The target was a YlxR domain-containing protein from the Terrabacteria group.

Target sequence: MSAKPTKGRGPRGHQPVRTCVACRQEAGKADLIRLVRKPDGRVGVDRAGRAPGRGAYLHATAECIELARKRRSVDRALKTPVQPELWLEIQ

Starting minibinder sequence: SDPYFERLFRESPAFRRAFERVLANPKLRRRFERLVREGKAAEALVILIDEAGSEISWAEIRRAKRALQ

Structure prediction before any mutation:
């Protein structure tokens, strides 16, 4: 298997990367907010990066947060409606 | 009248329009008024964010959150 993984590591290194759900660009995980669906069905910020389950990743910038909110990118990525409280909690 | 919300509506037409829709819905109006009376401004703000939907920007939400502090 010679193909590089699509997640985890960048094309040429060991730095883990993820794709921002808003702008669709890769970035290191340190530059992205991880959002997860919690057991109660609500979407939360996973600061430690240890919450189980699928994550949605988002640049911590006004532009990407606005785009994700307006286009419902997090809702699609996590397959659940995002509650409005998230936008007060993010950052 | 609550000074926080008075300022918010003066500075954000989108939040003011959301508030007008809340007032037109008796269930939401009662819930909003109760939360304000109980000093739960953040919870009252969530009602407005939900009602405004895409009419408000995240920058407006961030400013409103910072003004709660």

All structures and binding effects here were computed predictions, and experiments might show something different.

## Candidate 1: V46D+D50A

The starting design served as the first template, or running best. V46D+D50A altered its helix 4, where V46 rested against target P84 and E85, and D50 against P84. The binder with these swaps was predicted to bind far less avidly than the template. No reliable pose emerged. An aspartate beside target E85 plausibly brought charge repulsion, although D50A may also have contributed.

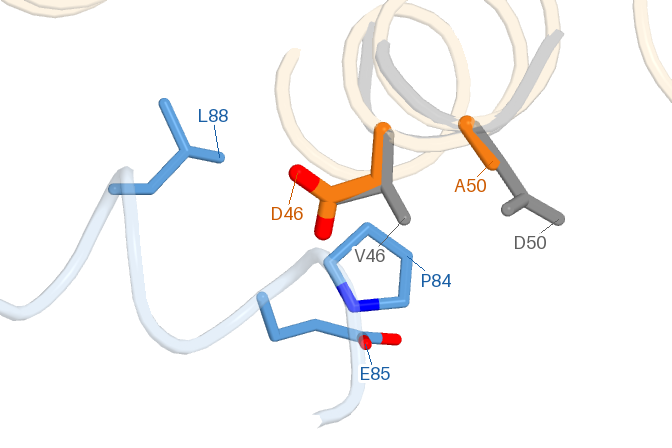
V46D+D50A laid onto the template's pose, with old side chains gray, new ones orange, and target P84, E85 and L88 blue. Here and below, any dashes link polar atoms that lie close in one sampled model; some don't hold up in repeat predictions, and the text doesn't count them.

## Candidate 2: K65M

K65M replaced a helix 5 lysine that lay against target L88 and hydrogen-bonded to its backbone. With this swap present, the binder's hold was expected to loosen greatly, and its placement became uncertain. Methionine resembles the greasy stem of lysine but lacks the amino group, so the lost hydrogen bond or charge probably mattered.

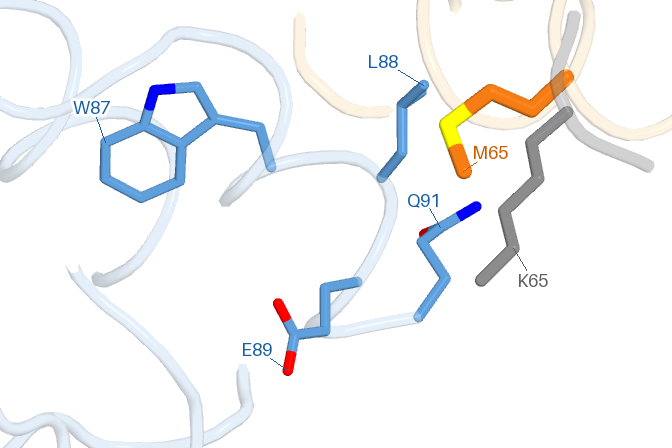
K65M with target W87, L88, E89 and Q91.

## Candidate 3: A42M+I56Q

A42M+I56Q changed a helix 4 alanine that grazed target L88 and a loop isoleucine that made a backbone hydrogen bond to target R69. As modelled, the binder held the target much less firmly, without a convincing pose. Glutamine could still make a backbone bond, so the cause may have been an altered loop shape or crowding by the methionine.

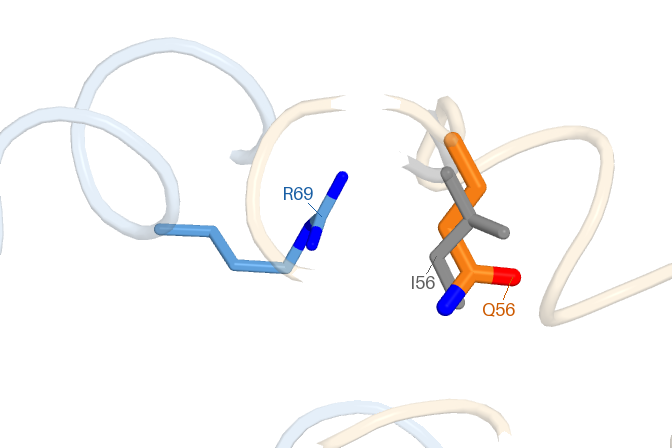
I56Q with target R69.

## Candidate 4: W58Y+I61M

Both swaps in W58Y+I61M fell in helix 5. Binder W58 covered target A62, I65, E66, W87, I90 and Q91, with a backbone hydrogen bond to E66 and another bond to the backbone of W87. Binder I61 leaned on target R69 and W87. Predicted binding by the variant trailed far behind the template's. With no trustworthy pose, the loss could not be assigned to either swap.

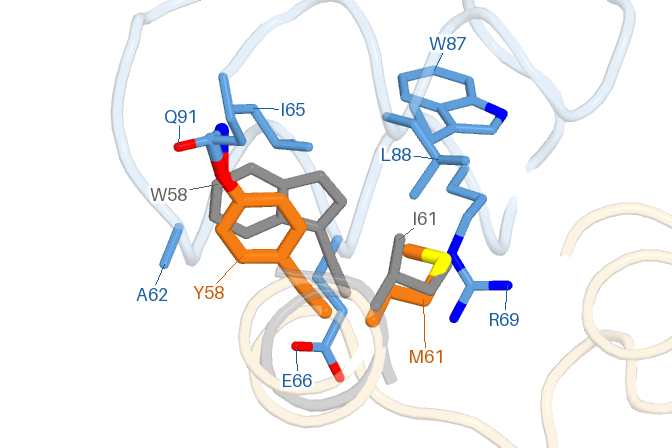
W58Y+I61M with target residues including I65, E66, R69 and W87.

## Candidate 5: I49K+G53Q

I49K+G53Q replaced a helix 4 isoleucine touching target L88 and a loop glycine whose backbone hydrogen-bonded to target R69. This binder was expected to bind much less avidly than the template and could not be placed reliably. Lysine may have put charge into a nonpolar contact, or glutamine may have resisted a turn that glycine allowed.

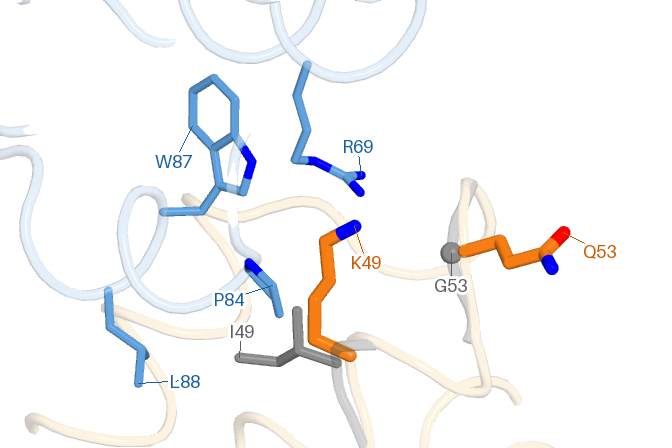
I49K+G53Q overlaid on the template's pose, with target R69, P84, W87 and L88.

## Candidate 6: I56N

I56N changed only the loop isoleucine, with its backbone hydrogen bond to target R69. Given this swap, the binder's computed hold loosened sharply, and no clear binding arrangement remained. The backbone contact alone did not explain this. The branched, nonpolar side chain may have braced the loop in a way that asparagine could not.

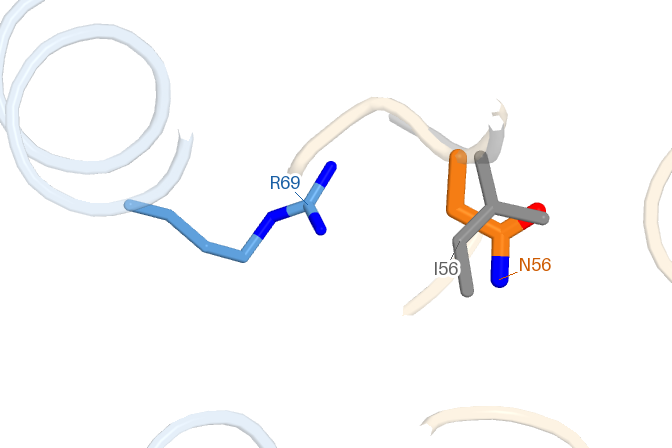
I56N superimposed on the template's pose, beside target R69.

## Candidate 7: I56K+K65R

I56K+K65R altered the same loop residue, linked to target R69, and the helix 5 lysine bonded to the backbone of target L88. With both swaps, the binder held the target far less firmly in the prediction, and its contacts were unresolved. Arginine retains charge and hydrogen-bond donors, which made another polar residue at binder position 56 the likelier culprit, though K65R was not isolated.

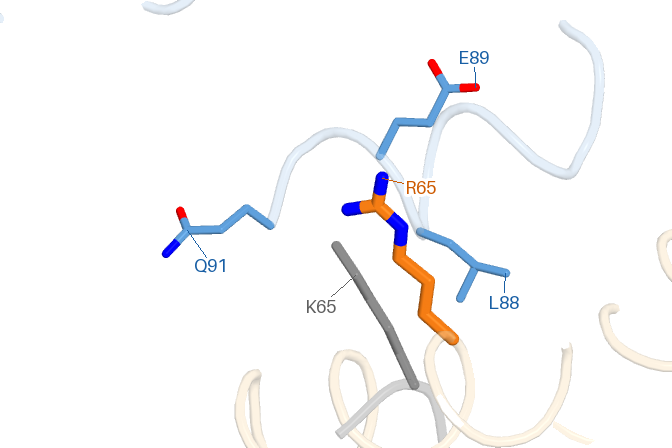
K65R with target L88, E89 and Q91.

## Candidate 8: W58Y+K65L

W58Y+K65L exchanged the tryptophan spanning the target helices around I65 and W87, along with the lysine at target L88. Computed binding fell behind the template's, a plain loss rather than a drastic one. The pose was uncertain. Leucine, like methionine, could not supply the lysine's hydrogen bond, which may explain the loss; the tyrosine's own effect could not be separated.

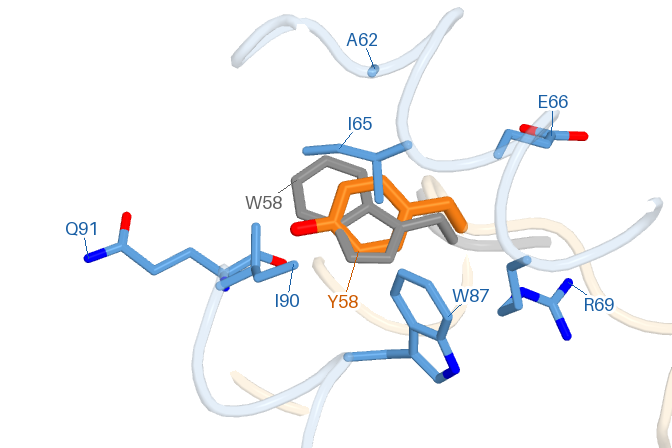
W58Y with target residues including A62, I65, W87 and Q91.

## Candidate 9: I56V+S57H

I56V+S57H changed neighbors in the binder's loop: I56, with its backbone bond to target R69, and S57, which only brushed target E66 and R69. The resulting binder was predicted to bind far more avidly than the template, and both swaps were carried forward.

Binder V56 kept the bond to target R69, while binder H57 now lay against target E66. Valine probably preserved the loop's branched, nonpolar support, and the histidine ring offered more contact surface than serine. That added contact was an attractive explanation, but the gain belonged to the pair.

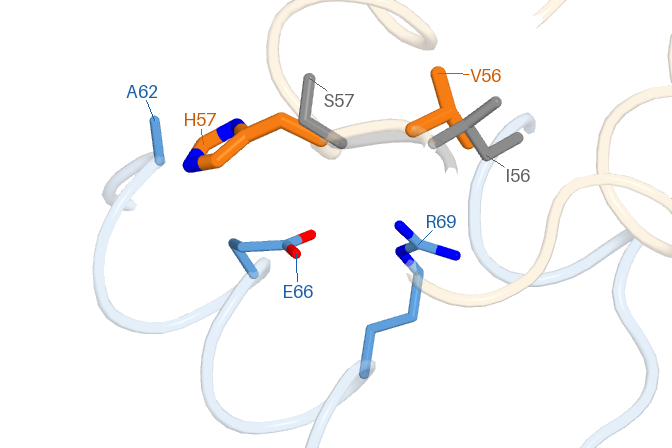
I56V+S57H with target A62, E66 and R69.

## Candidate 10: V46K

On the new template, V46K replaced the helix 4 valine touching target P84 and E85. With lysine there, the binder's hold was predicted to slacken severely, leaving no dependable pose. Any attraction to target E85 apparently did not compensate. Taken with the earlier aspartate variant, this suggested a need for compact nonpolar packing against the proline.

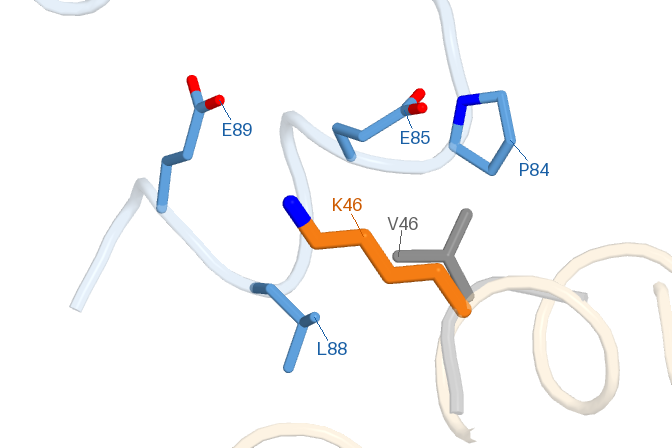
V46K laid onto the template's pose, with target P84, E85, L88 and E89.

## Candidate 11: I61D+R66H

In helix 5, I61D+R66H replaced the isoleucine against target R69 and W87 and an arginine that scarcely reached target Q91. The modelled binder gripped the target much less firmly and had no well-defined placement. Burying a carboxylate beside tryptophan was probably costly, even with target R69 nearby, although an effect of R66H could not be excluded.

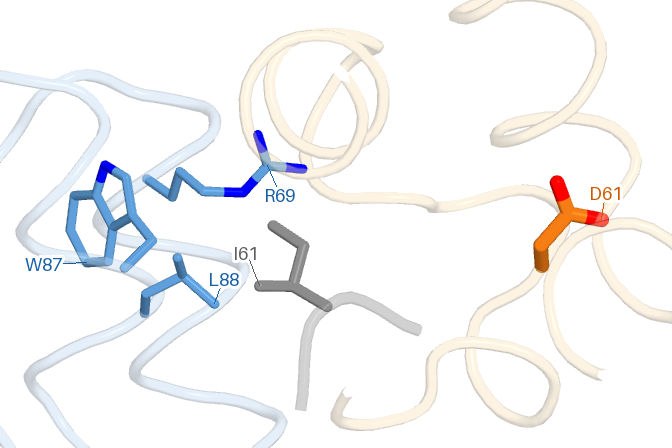
I61D overlaid on the template's pose, with target R69, W87 and L88.

## Candidate 12: W58Y

W58Y now came alone, replacing the tryptophan that contacted target A62, I65, E66, W87, I90 and Q91. Predicted binding by this variant far surpassed the template's, and the swap joined I56V+S57H in the template.

Tyrosine retained the packing against target A62, I65, E66 and I90 and the backbone hydrogen bond to E66. It gave up the contacts with target W87, and a hydrogen bond replaced the packing at target Q91. The smaller ring with its hydroxyl seemed to suit this partly polar patch. In this template, binder I61 also reached target L88, and binder K65 also bonded to the backbone of target Q91. The earlier losses with W58Y therefore probably reflected its partners, I61M and K65L, although the loop had also changed since then.

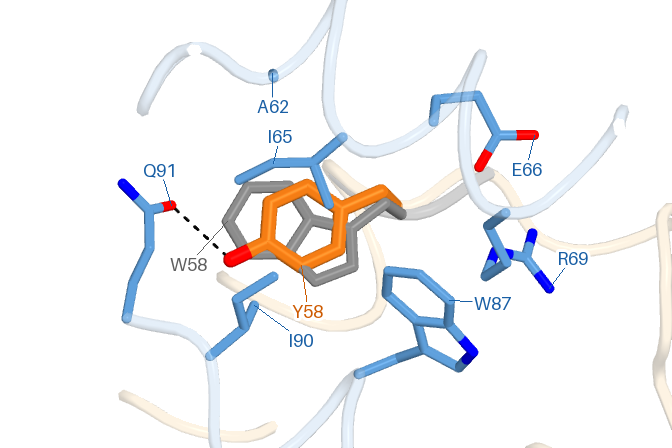
W58Y with target residues including A62, I65, E66, I90 and Q91.

## Candidate 13: Y58R+I61V

Y58R+I61V replaced that tyrosine, seated on target A62, I65, E66 and I90, and shortened the isoleucine against target R69, W87 and L88. The binder was computed to bind far less avidly than the template. No credible pose was found. Arginine may have been a poor substitute for an aromatic ring, and valine may have left a gap.

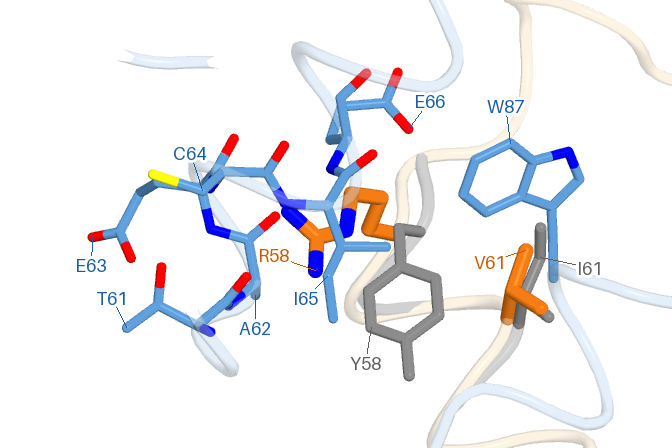
Y58R+I61V superimposed on the template's pose, with target residues including A62, I65, E66 and W87.

## Candidate 14: H57N+K65L

H57N+K65L exchanged the loop histidine resting on target E66 and the lysine bonded to the backbones of target L88 and Q91. With both present, the binder's hold was expected to loosen greatly. Its position was unresolved, but leucine could make neither side-chain hydrogen bond, and asparagine may have covered less of target E66.

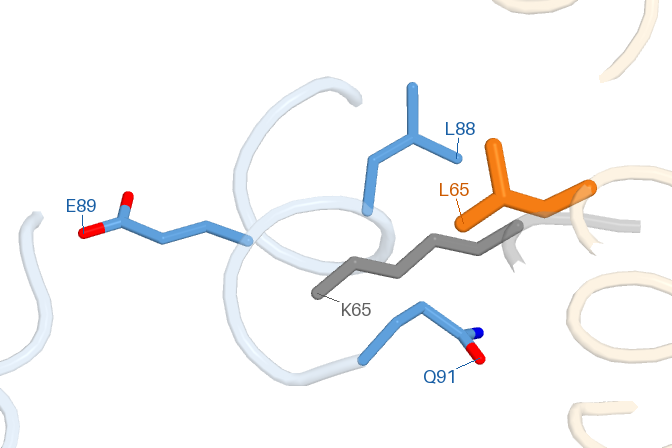
K65L with target L88, E89 and Q91.

## Candidate 15: K65L

K65L by itself replaced the lysine engaging target L88 and Q91, leaving binder H57 intact. The binder held the target far less firmly in the calculation, again without a reliable pose. This swap alone thus sufficed for a large loss. As with methionine, nonpolar bulk apparently could not replace an amino group donating to backbone carbonyls.

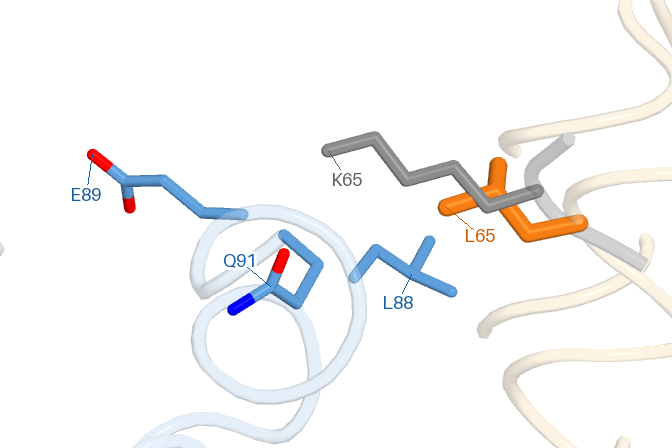
The single swap K65L beside target L88, E89 and Q91.

## Candidate 16: L45V

L45V shortened a helix 4 leucine that touched target L88. Predicted binding resembled that of the template, which kept its leucine. Valine still reached target L88, suggesting that this nonpolar contact allowed some latitude in size.

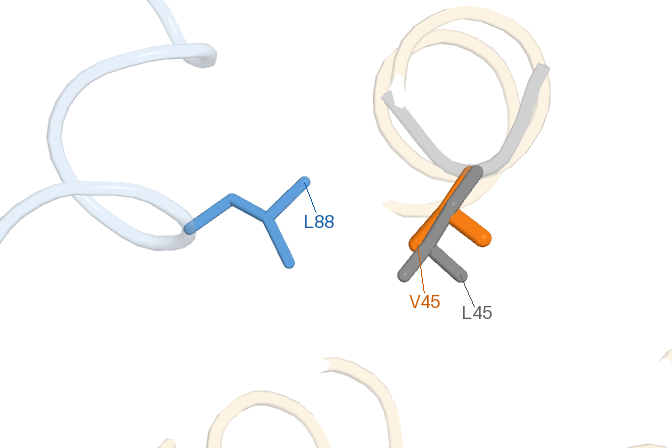
L45V with target L88.

## Candidate 17: G53W+I61D

G53W+I61D changed the loop glycine bonded to target R69 and the isoleucine lying against target R69, W87 and L88. This binder was expected to bind much less avidly than the template, and its docking was uncertain. Tryptophan may have distorted the loop, while aspartate again introduced charge at a largely nonpolar contact; either could have been responsible.

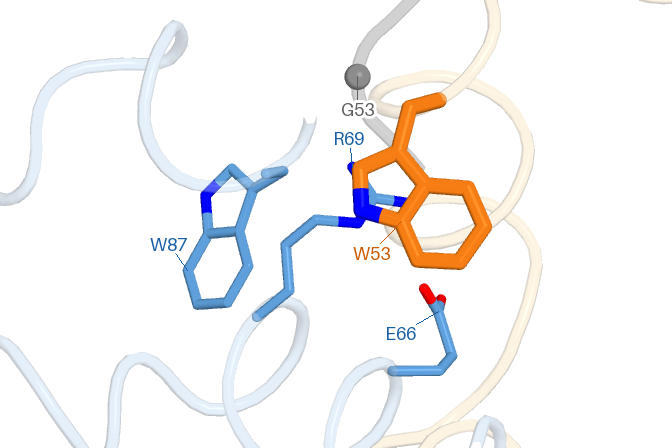
G53W laid onto the template's pose, with target E66, R69 and W87.

## Candidate 18: V56R

V56R replaced the loop valine that made a backbone hydrogen bond to target R69. With arginine present, the binder's predicted hold weakened drastically, and no secure pose remained. Repulsion from target R69 was possible, but variants with neutral asparagine or glutamine had also lost ground, so loss of branched, nonpolar support was the more general explanation.

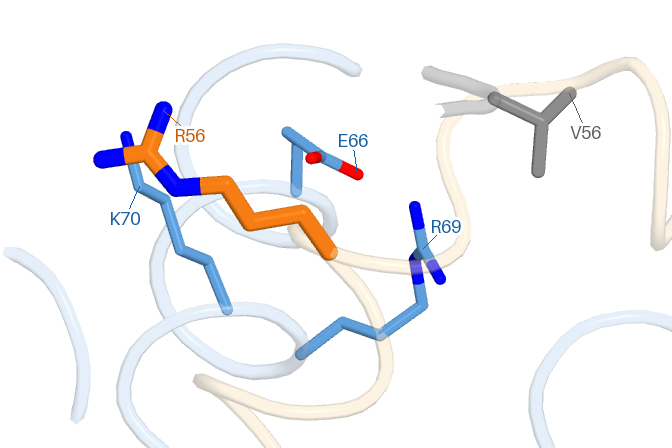
V56R overlaid on the template's pose, with target E66, R69 and K70.

## The final design

The best design was candidate 12, carrying I56V+S57H+W58Y. It had a confidently modelled interface and was predicted to bind far better than the starting design.

Final sequence: SDPYFERLFRESPAFRRAFERVLANPKLRRRFERLVREGKAAEALVILIDEAGSEVHYAEIRRAKRALQ

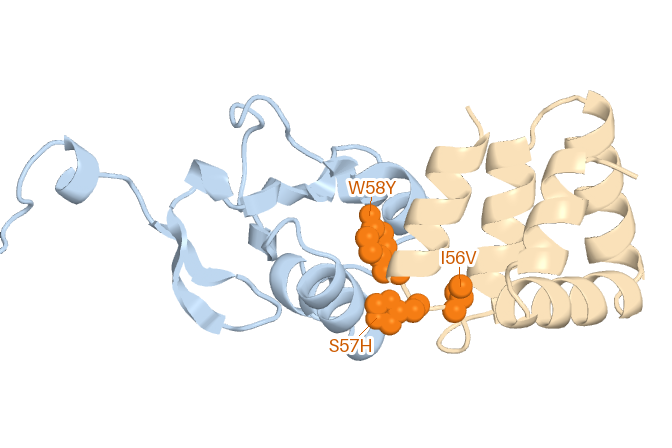
The final complex, with the target pale blue, the binder pale orange, and the side chains from I56V+S57H+W58Y as orange spheres.

## What this target wants

The predictions favored a nonpolar binder face against target P84, W87 and L88, supplied by L45, V46, I49 and I61, with binder D50 also touching the proline. Valine served about equally well at binder position 45. In helix 5, they favored tyrosine at 58, covering target A62, I65, E66 and I90 and bonding to Q91, and lysine at 65, donating to the backbones of target L88 and Q91.

In the binder's loop, the favored arrangement kept G53 and a branched, nonpolar residue at 56 making backbone bonds to target R69. The best pairing was V56 with H57, whose ring lay against target E66.

The clearest things to avoid in the binder were polar or charged side chains at 56, charge at 46, and nonpolar replacements for K65. Charge at 49 or 58, larger residues at 53, and replacements for I61 were also disfavored, although those predictions came only from paired swaps.